Side-chain swaps in a minibinder against an Actinomycetes serine/threonine protein kinase

The target is a serine/threonine protein kinase from Actinomycetes, possibly a single domain of it: MNFLKKALAVGCATAAALAVTPATGNAASSPIAACGGGSYHQIDSHKLGNVATVYLLYNGTTNCVVTWRTNPGNPIRLLAAIAKQKSSGSIGPYINDDDKYTTYAGPVKVDAPGTCIDWGGGVTLNGVWTVWYDGPSHCG

The starting design is a 72-residue minibinder: MSEVYNQAISQLFQNLEYDLLGVEEEDGTVVIEATATKKSDPSLKYYEIFTFEDKDDDGFFLLTDLDREPLN

All structures and outcomes here are computed, with each verdict coming from a prediction rather than an assay.

The first design applies F60R/F61Y to the starting binder, which serves as the baseline. These binder loop residues rest against target Arg77 and Phe3, respectively. The pair is predicted to be harmless but no better, so the baseline stands. In a shifted pose, Tyr61 has no stable partner, and Arg60 still lies against target Arg77 despite their like charges. Neither phenylalanine seems essential.

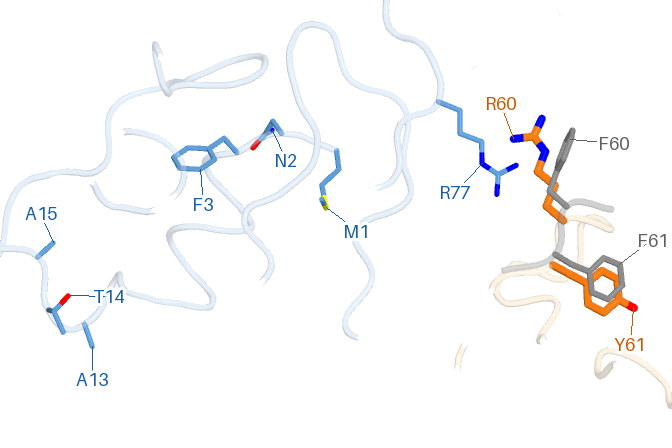
F60R/F61Y with target Met1, Phe3 and Arg77; old side chains are gray, new ones orange and target residues blue. Dashes in these pictures mark polar contacts in a single prediction; only those that persist from model to model count as bonds in the text.

F13Q replaces a binder loop ring that contacts target Asp118, Tyr133 and Asp134. This design scores below the baseline. It cannot be placed reliably on the target, which suggests that a flexible, polar amide is a poor substitute for the ring's nonpolar surface.

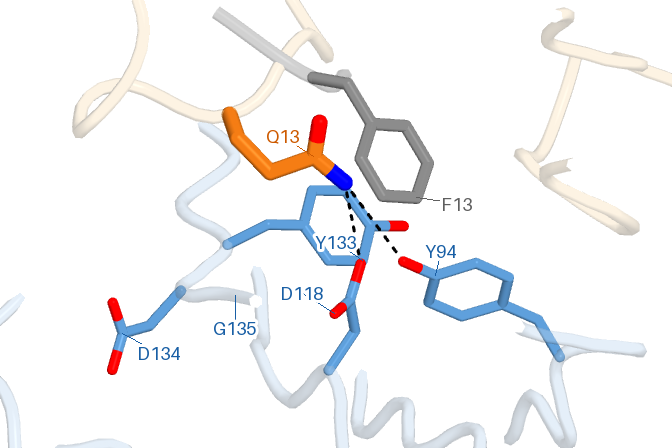
F13Q with target Asp118, Tyr133 and Asp134.

F13D/Y46Q changes the same ring together with binder Tyr46, which leans on target Pro136 from strand 3. The calculation disfavors the pair and finds no dependable binding mode. Two aromatic contacts are removed, and an aspartate may be repelled by target Asp118 and Asp134, but these effects cannot be separated.

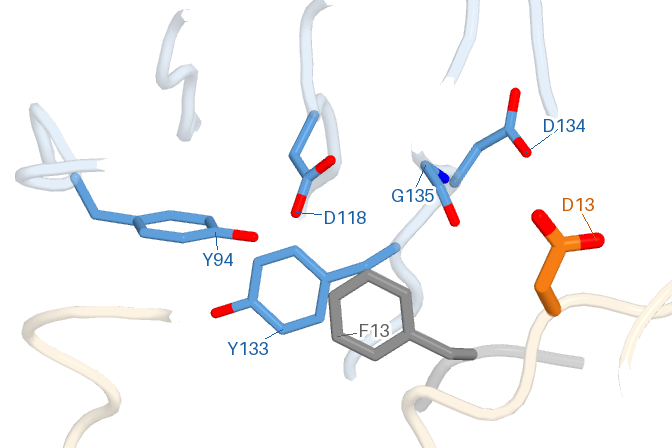
F13D laid onto the baseline pose, with target Asp118, Tyr133 and Asp134.

In I32L/L66E, binder Ile32 on strand 2 has no lasting target contact, while Leu66 on strand 4 grazes target Ile91, Gly92, Tyr94 and Asp118. The design is expected to be a far weaker binder. Its position on the target is uncertain. A carboxylate beside nonpolar Ile91 and acidic Asp118 is a plausible cause, although I32L could also disturb the binder's fold.

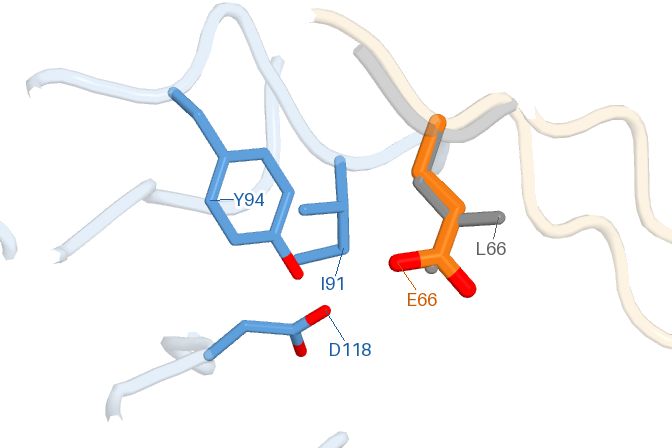
L66E laid onto the baseline pose, with target Ile91, Tyr94 and Asp118.

V23W/L62Q/L66N alters binder Val23, off the interface on strand 1, the lightly engaged Leu66, and Leu62, which sits against target Leu79 and Asn96 from strand 4. Together the swaps are predicted to destabilize the complex. Gln62 hydrogen-bonds to target Asp98, and Asn66 meets target Tyr94 and pairs with the Ile91 backbone. However, the binder moves and its Leu12 loses target Val131 and Tyr133, which may outweigh the new bonds.

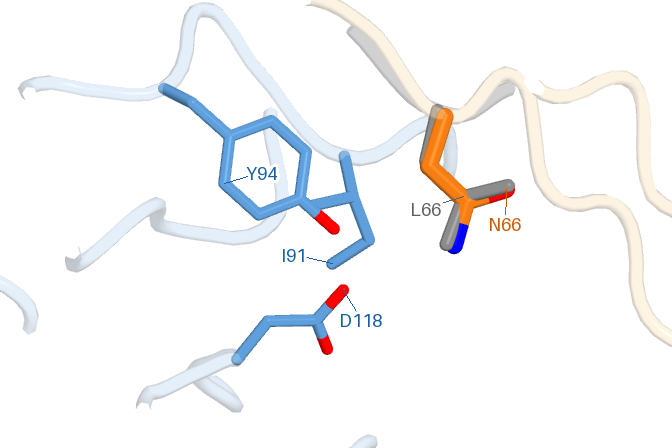
L66N with target Ile91, Tyr94 and Asp118.

F13W enlarges the binder ring beside target Asp118, Tyr133 and Asp134. The swap is predicted to be harmful. Trp13 keeps those partners, adds target Tyr94 and Gly135, and hydrogen-bonds to Asp118 and the Asp134 backbone. Yet the pose changes, and binder Leu12 again loses its packing and its backbone bond to target Tyr133. The larger ring seems to gain contacts at its neighbor's expense.

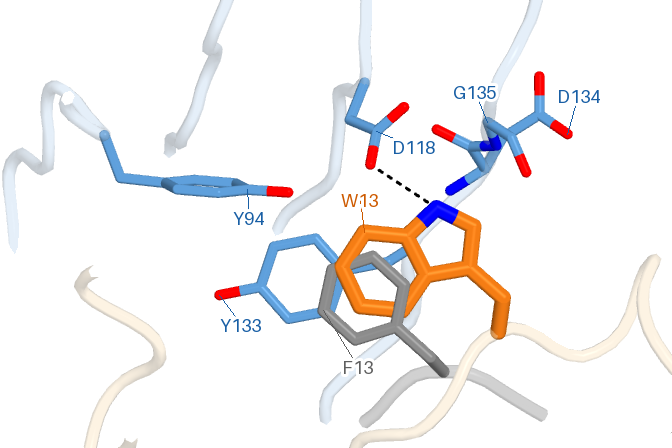
F13W with target Tyr94, Asp118, Tyr133, Asp134 and Gly135.

L12S/F60Y/D65S spans three parts of the binder. Leu12 on helix 1 packs against target Val131 and Tyr133, Phe60 meets target Arg77, and Asp65 on strand 4 skims target Ile91 through Tyr94. The combination is disfavored by the calculation, and no trustworthy pose emerges. Serine probably cannot replace leucine's hydrophobic packing, though the other swaps may contribute.

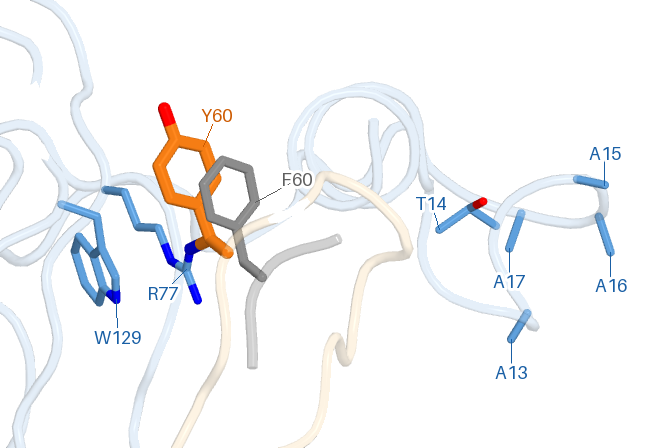
F60Y with target Arg77, Trp129 and Ala13 through Ala17.

L12M changes only the binder helix residue that lies against target Val131 and Tyr133. It is predicted to stabilize the complex, and this design becomes the baseline. Met12 retains both partners and the backbone hydrogen bond with Tyr133. As the pose adjusts, binder Leu62 gains target Asp98, while binder Phe13 leaves target Asp118 and Asp134. A longer, unbranched nonpolar chain may fit this surface more comfortably.

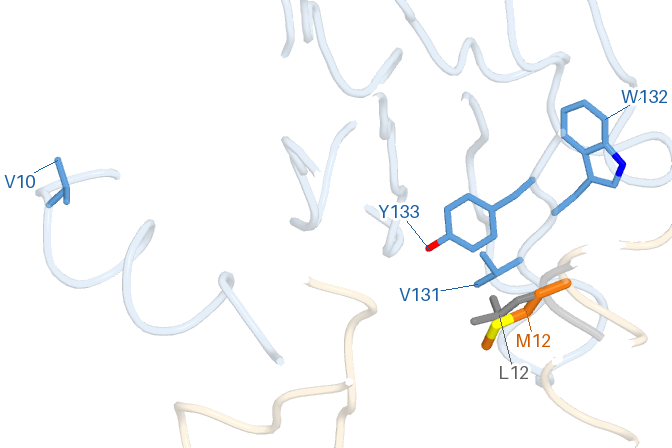
L12M with target Val10, Val131, Trp132 and Tyr133.

On the Met12 baseline, L16G/L62R replaces binder Leu16, which brushes target Gly135 from strand 1, and Leu62, now against target Leu79, Asn96 and Asp98. The result scores below the baseline. Arg62 forms a salt bridge with target Asp98, but the binder shifts. Its Met12 loses the backbone bond to target Tyr133, its Phe13 leaves that residue, and its Asn15 releases target Gly135. Either arginine's bulk or a strand loosened by glycine could be responsible.

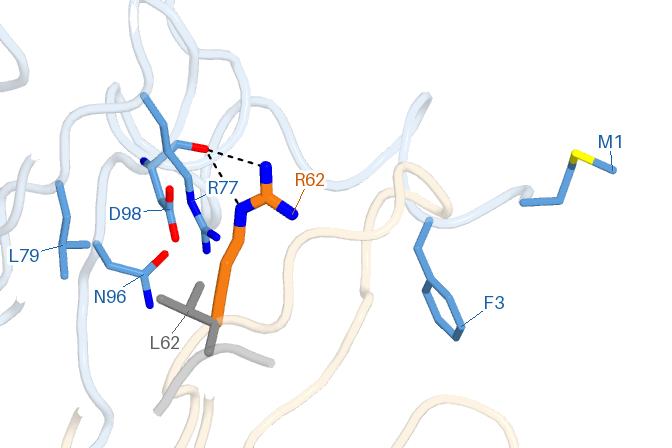
L62R with target Arg77, Leu79, Asn96 and Asp98.

F13I/K55Q/D58Q changes three binder loop residues: Phe13 contacts target Tyr133, Lys55 has no regular partner, and Asp58 only just reaches target Lys5. A weaker binder is expected. Ile13 touches target Tyr133, Asp134 and Gly135, while the new glutamines make little contact. The backbone bond with Tyr133 passes from binder Met12 to Gln14, suggesting an unfavorable slip in alignment, perhaps caused by the branched isoleucine.

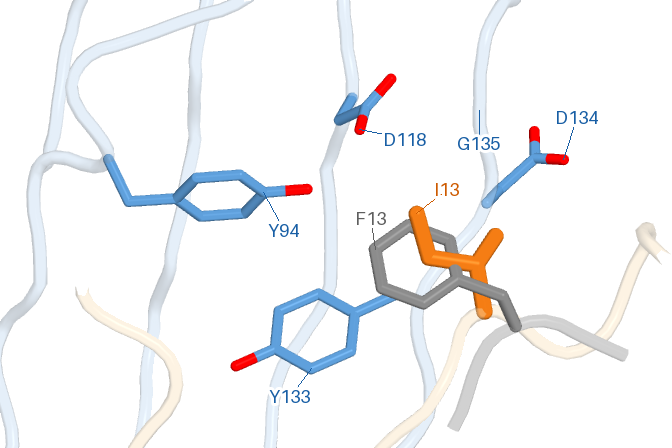
F13I with target Tyr133, Asp134 and Gly135.

R68K acts on binder strand 4, where Arg68 forms a salt bridge with target Asp118 and rests on Pro136. The calculation disfavors the swap. Lys68 keeps the salt bridge but trades Pro136 for packing and a backbone bond with target Ile91. Positive charge alone appears insufficient, and arginine's broad, flat guanidinium group may be better at serving the aspartate and proline together.

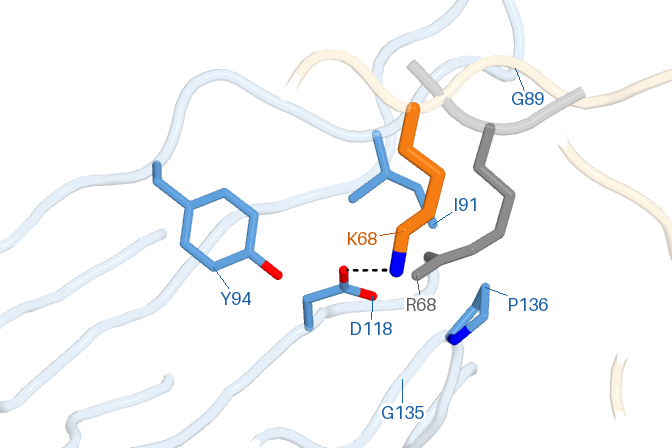
R68K with target Ile91, Asp118 and Pro136.

M12L/E17D/F60R restores leucine at the contact with target Val131 and Tyr133, shortens binder Glu17, off the interface on strand 1, and replaces the ring against target Arg77. The set is predicted to be harmful. The pose shifts, although Leu12 keeps methionine's partners and Arg60, still near Arg77, forms a salt bridge with target Asp98. The contacts do not explain the decline, but it agrees with the earlier preference for methionine.

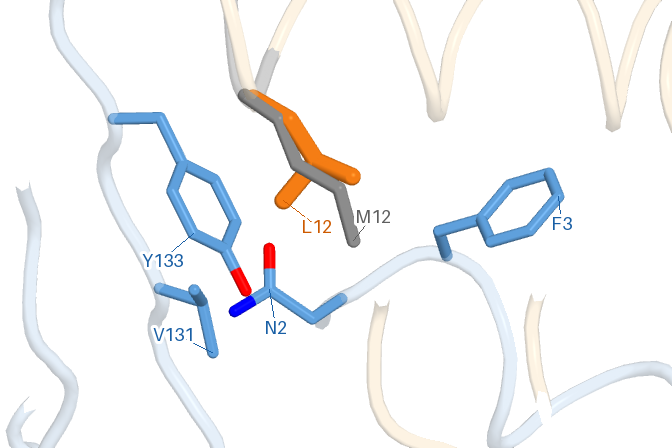
M12L, with the old binder laid onto the new pose beside target Val131 and Tyr133.

L62F/D65A/D67F lies entirely on binder strand 4. Leu62 contacts target Leu79, Asn96 and Asp98, while Asp65 and Asp67 lightly touch the target stretch from Ser90 to Tyr94. This design scores far below the baseline and has no reliable pose. Two added rings may crowd the strand against the target, but no single swap can be blamed.

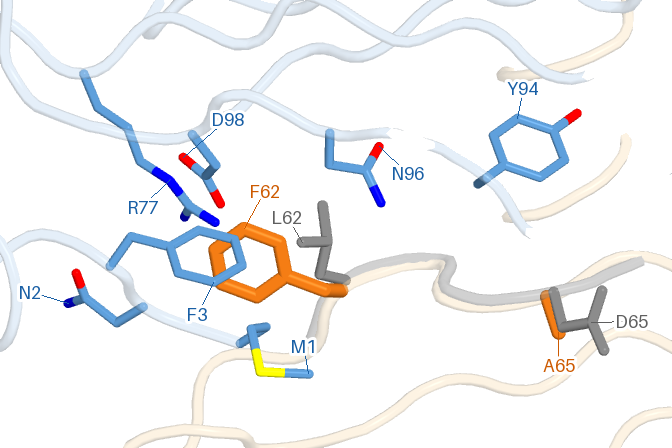
L62F/D65A laid onto the baseline pose, with target Tyr94, Asn96 and Asp98.

F60R/L62N/L63I changes binder Phe60 at target Arg77, Leu62 at target Leu79, Asn96 and Asp98, and Leu63, which lies against target Tyr94 and Tyr133. The trio is predicted to be helpful and is carried forward. Arg60 stays near Arg77 while forming a salt bridge with target Asp98 and a hydrogen bond to its backbone. Asn62 also bonds to Asp98, and Ile63 preserves leucine's contacts. Earlier designs reach Asp98 without benefit, so the gain may depend on doing so without moving the binder. Unlike glutamine or arginine at position 62, the compact asparagine also stays against target Asn96.

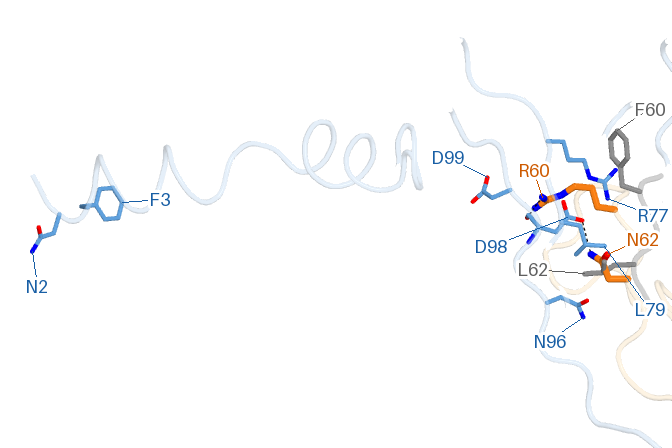
F60R/L62N with target Arg77, Leu79, Asn96 and Asp98.

G28N/K38R alters binder Gly28 in a loop and Lys38 on strand 2, neither of which consistently touches the target. The calculation favors this design, making it the new baseline. Arg38 hydrogen-bonds to the backbone of target Pro136, and binder Tyr46 regains the contact with that proline seen in the starting design. Arginine's longer reach is the likely reason, although Asn28, still without a partner, could act through the fold.

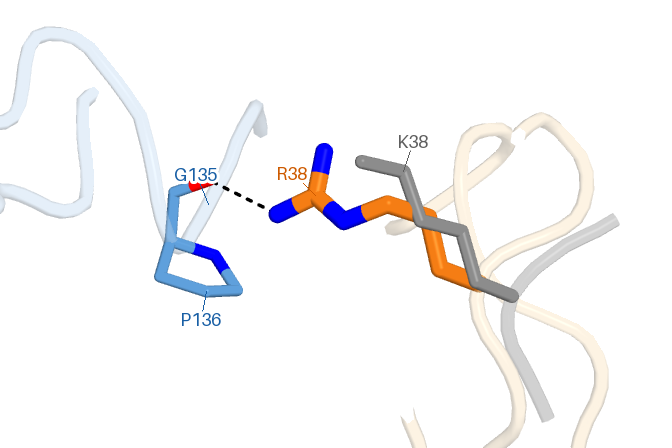
K38R with target Gly135 and Pro136.

R38K/I63L reverts binder Arg38, bonded to target Pro136, and Ile63, set against target Tyr94 and Tyr133. The pair is predicted to destabilize the complex and is not kept. Leu63 makes the same contacts as isoleucine, whereas binder Lys38 and Tyr46 both lose Pro136. This supports a role for Arg38 without isolating it.

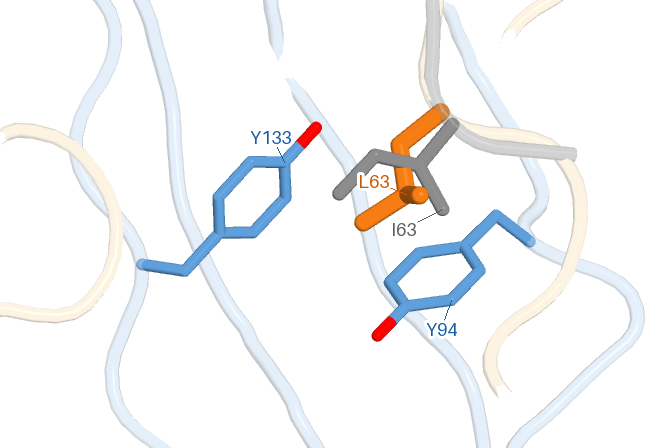
I63L, with the old binder laid onto the new pose beside target Tyr94 and Tyr133.

The best design overall carries L12M/G28N/K38R/F60R/L62N/L63I, scores far above the start and has a confidently predicted interface: MSEVYNQAISQMFQNLEYDLLGVEEEDNTVVIEATATRKSDPSLKYYEIFTFEDKDDDGRFNITDLDREPLN

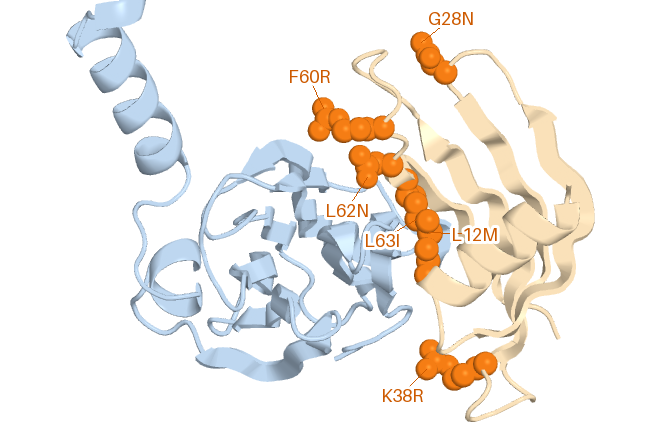
The whole final complex, with the target pale blue, the binder pale orange and side chains that differ from the start as orange spheres.

The predictions favor a binder that gathers nonpolar side chains around target Tyr133. Binder position 12 does best with methionine, which covers target Val131 and Tyr133 while keeping a backbone bond to the latter. Position 13 prefers phenylalanine to glutamine or tryptophan, and position 63 suits an aliphatic residue against target Tyr94 and Tyr133. Hydrogen bonds appear to set the alignment: the backbones of binder Ile63, Thr64 and Leu66 engage target Asn96, Tyr94 and Ile91, respectively, and binder Asn15 reaches the backbone of target Gly135.

Around this center, the calculation prefers polar residues of suitable length and shape. Binder position 68 favors arginine over lysine for target Asp118 and Pro136. On evidence from combined swaps only, binder Arg38 and Tyr46 suit target Pro136, while binder Arg60 and Asn62 suit target Asp98.

The predictions argue against polar replacements at binder positions 12 and 13. The largest predicted losses come from combinations that place glutamate at position 66 or phenylalanines at positions 62 and 67. Extra contacts are no guarantee of improvement, since every design modelled with the backbone bond between binder position 12 and target Tyr133 broken scores below its baseline.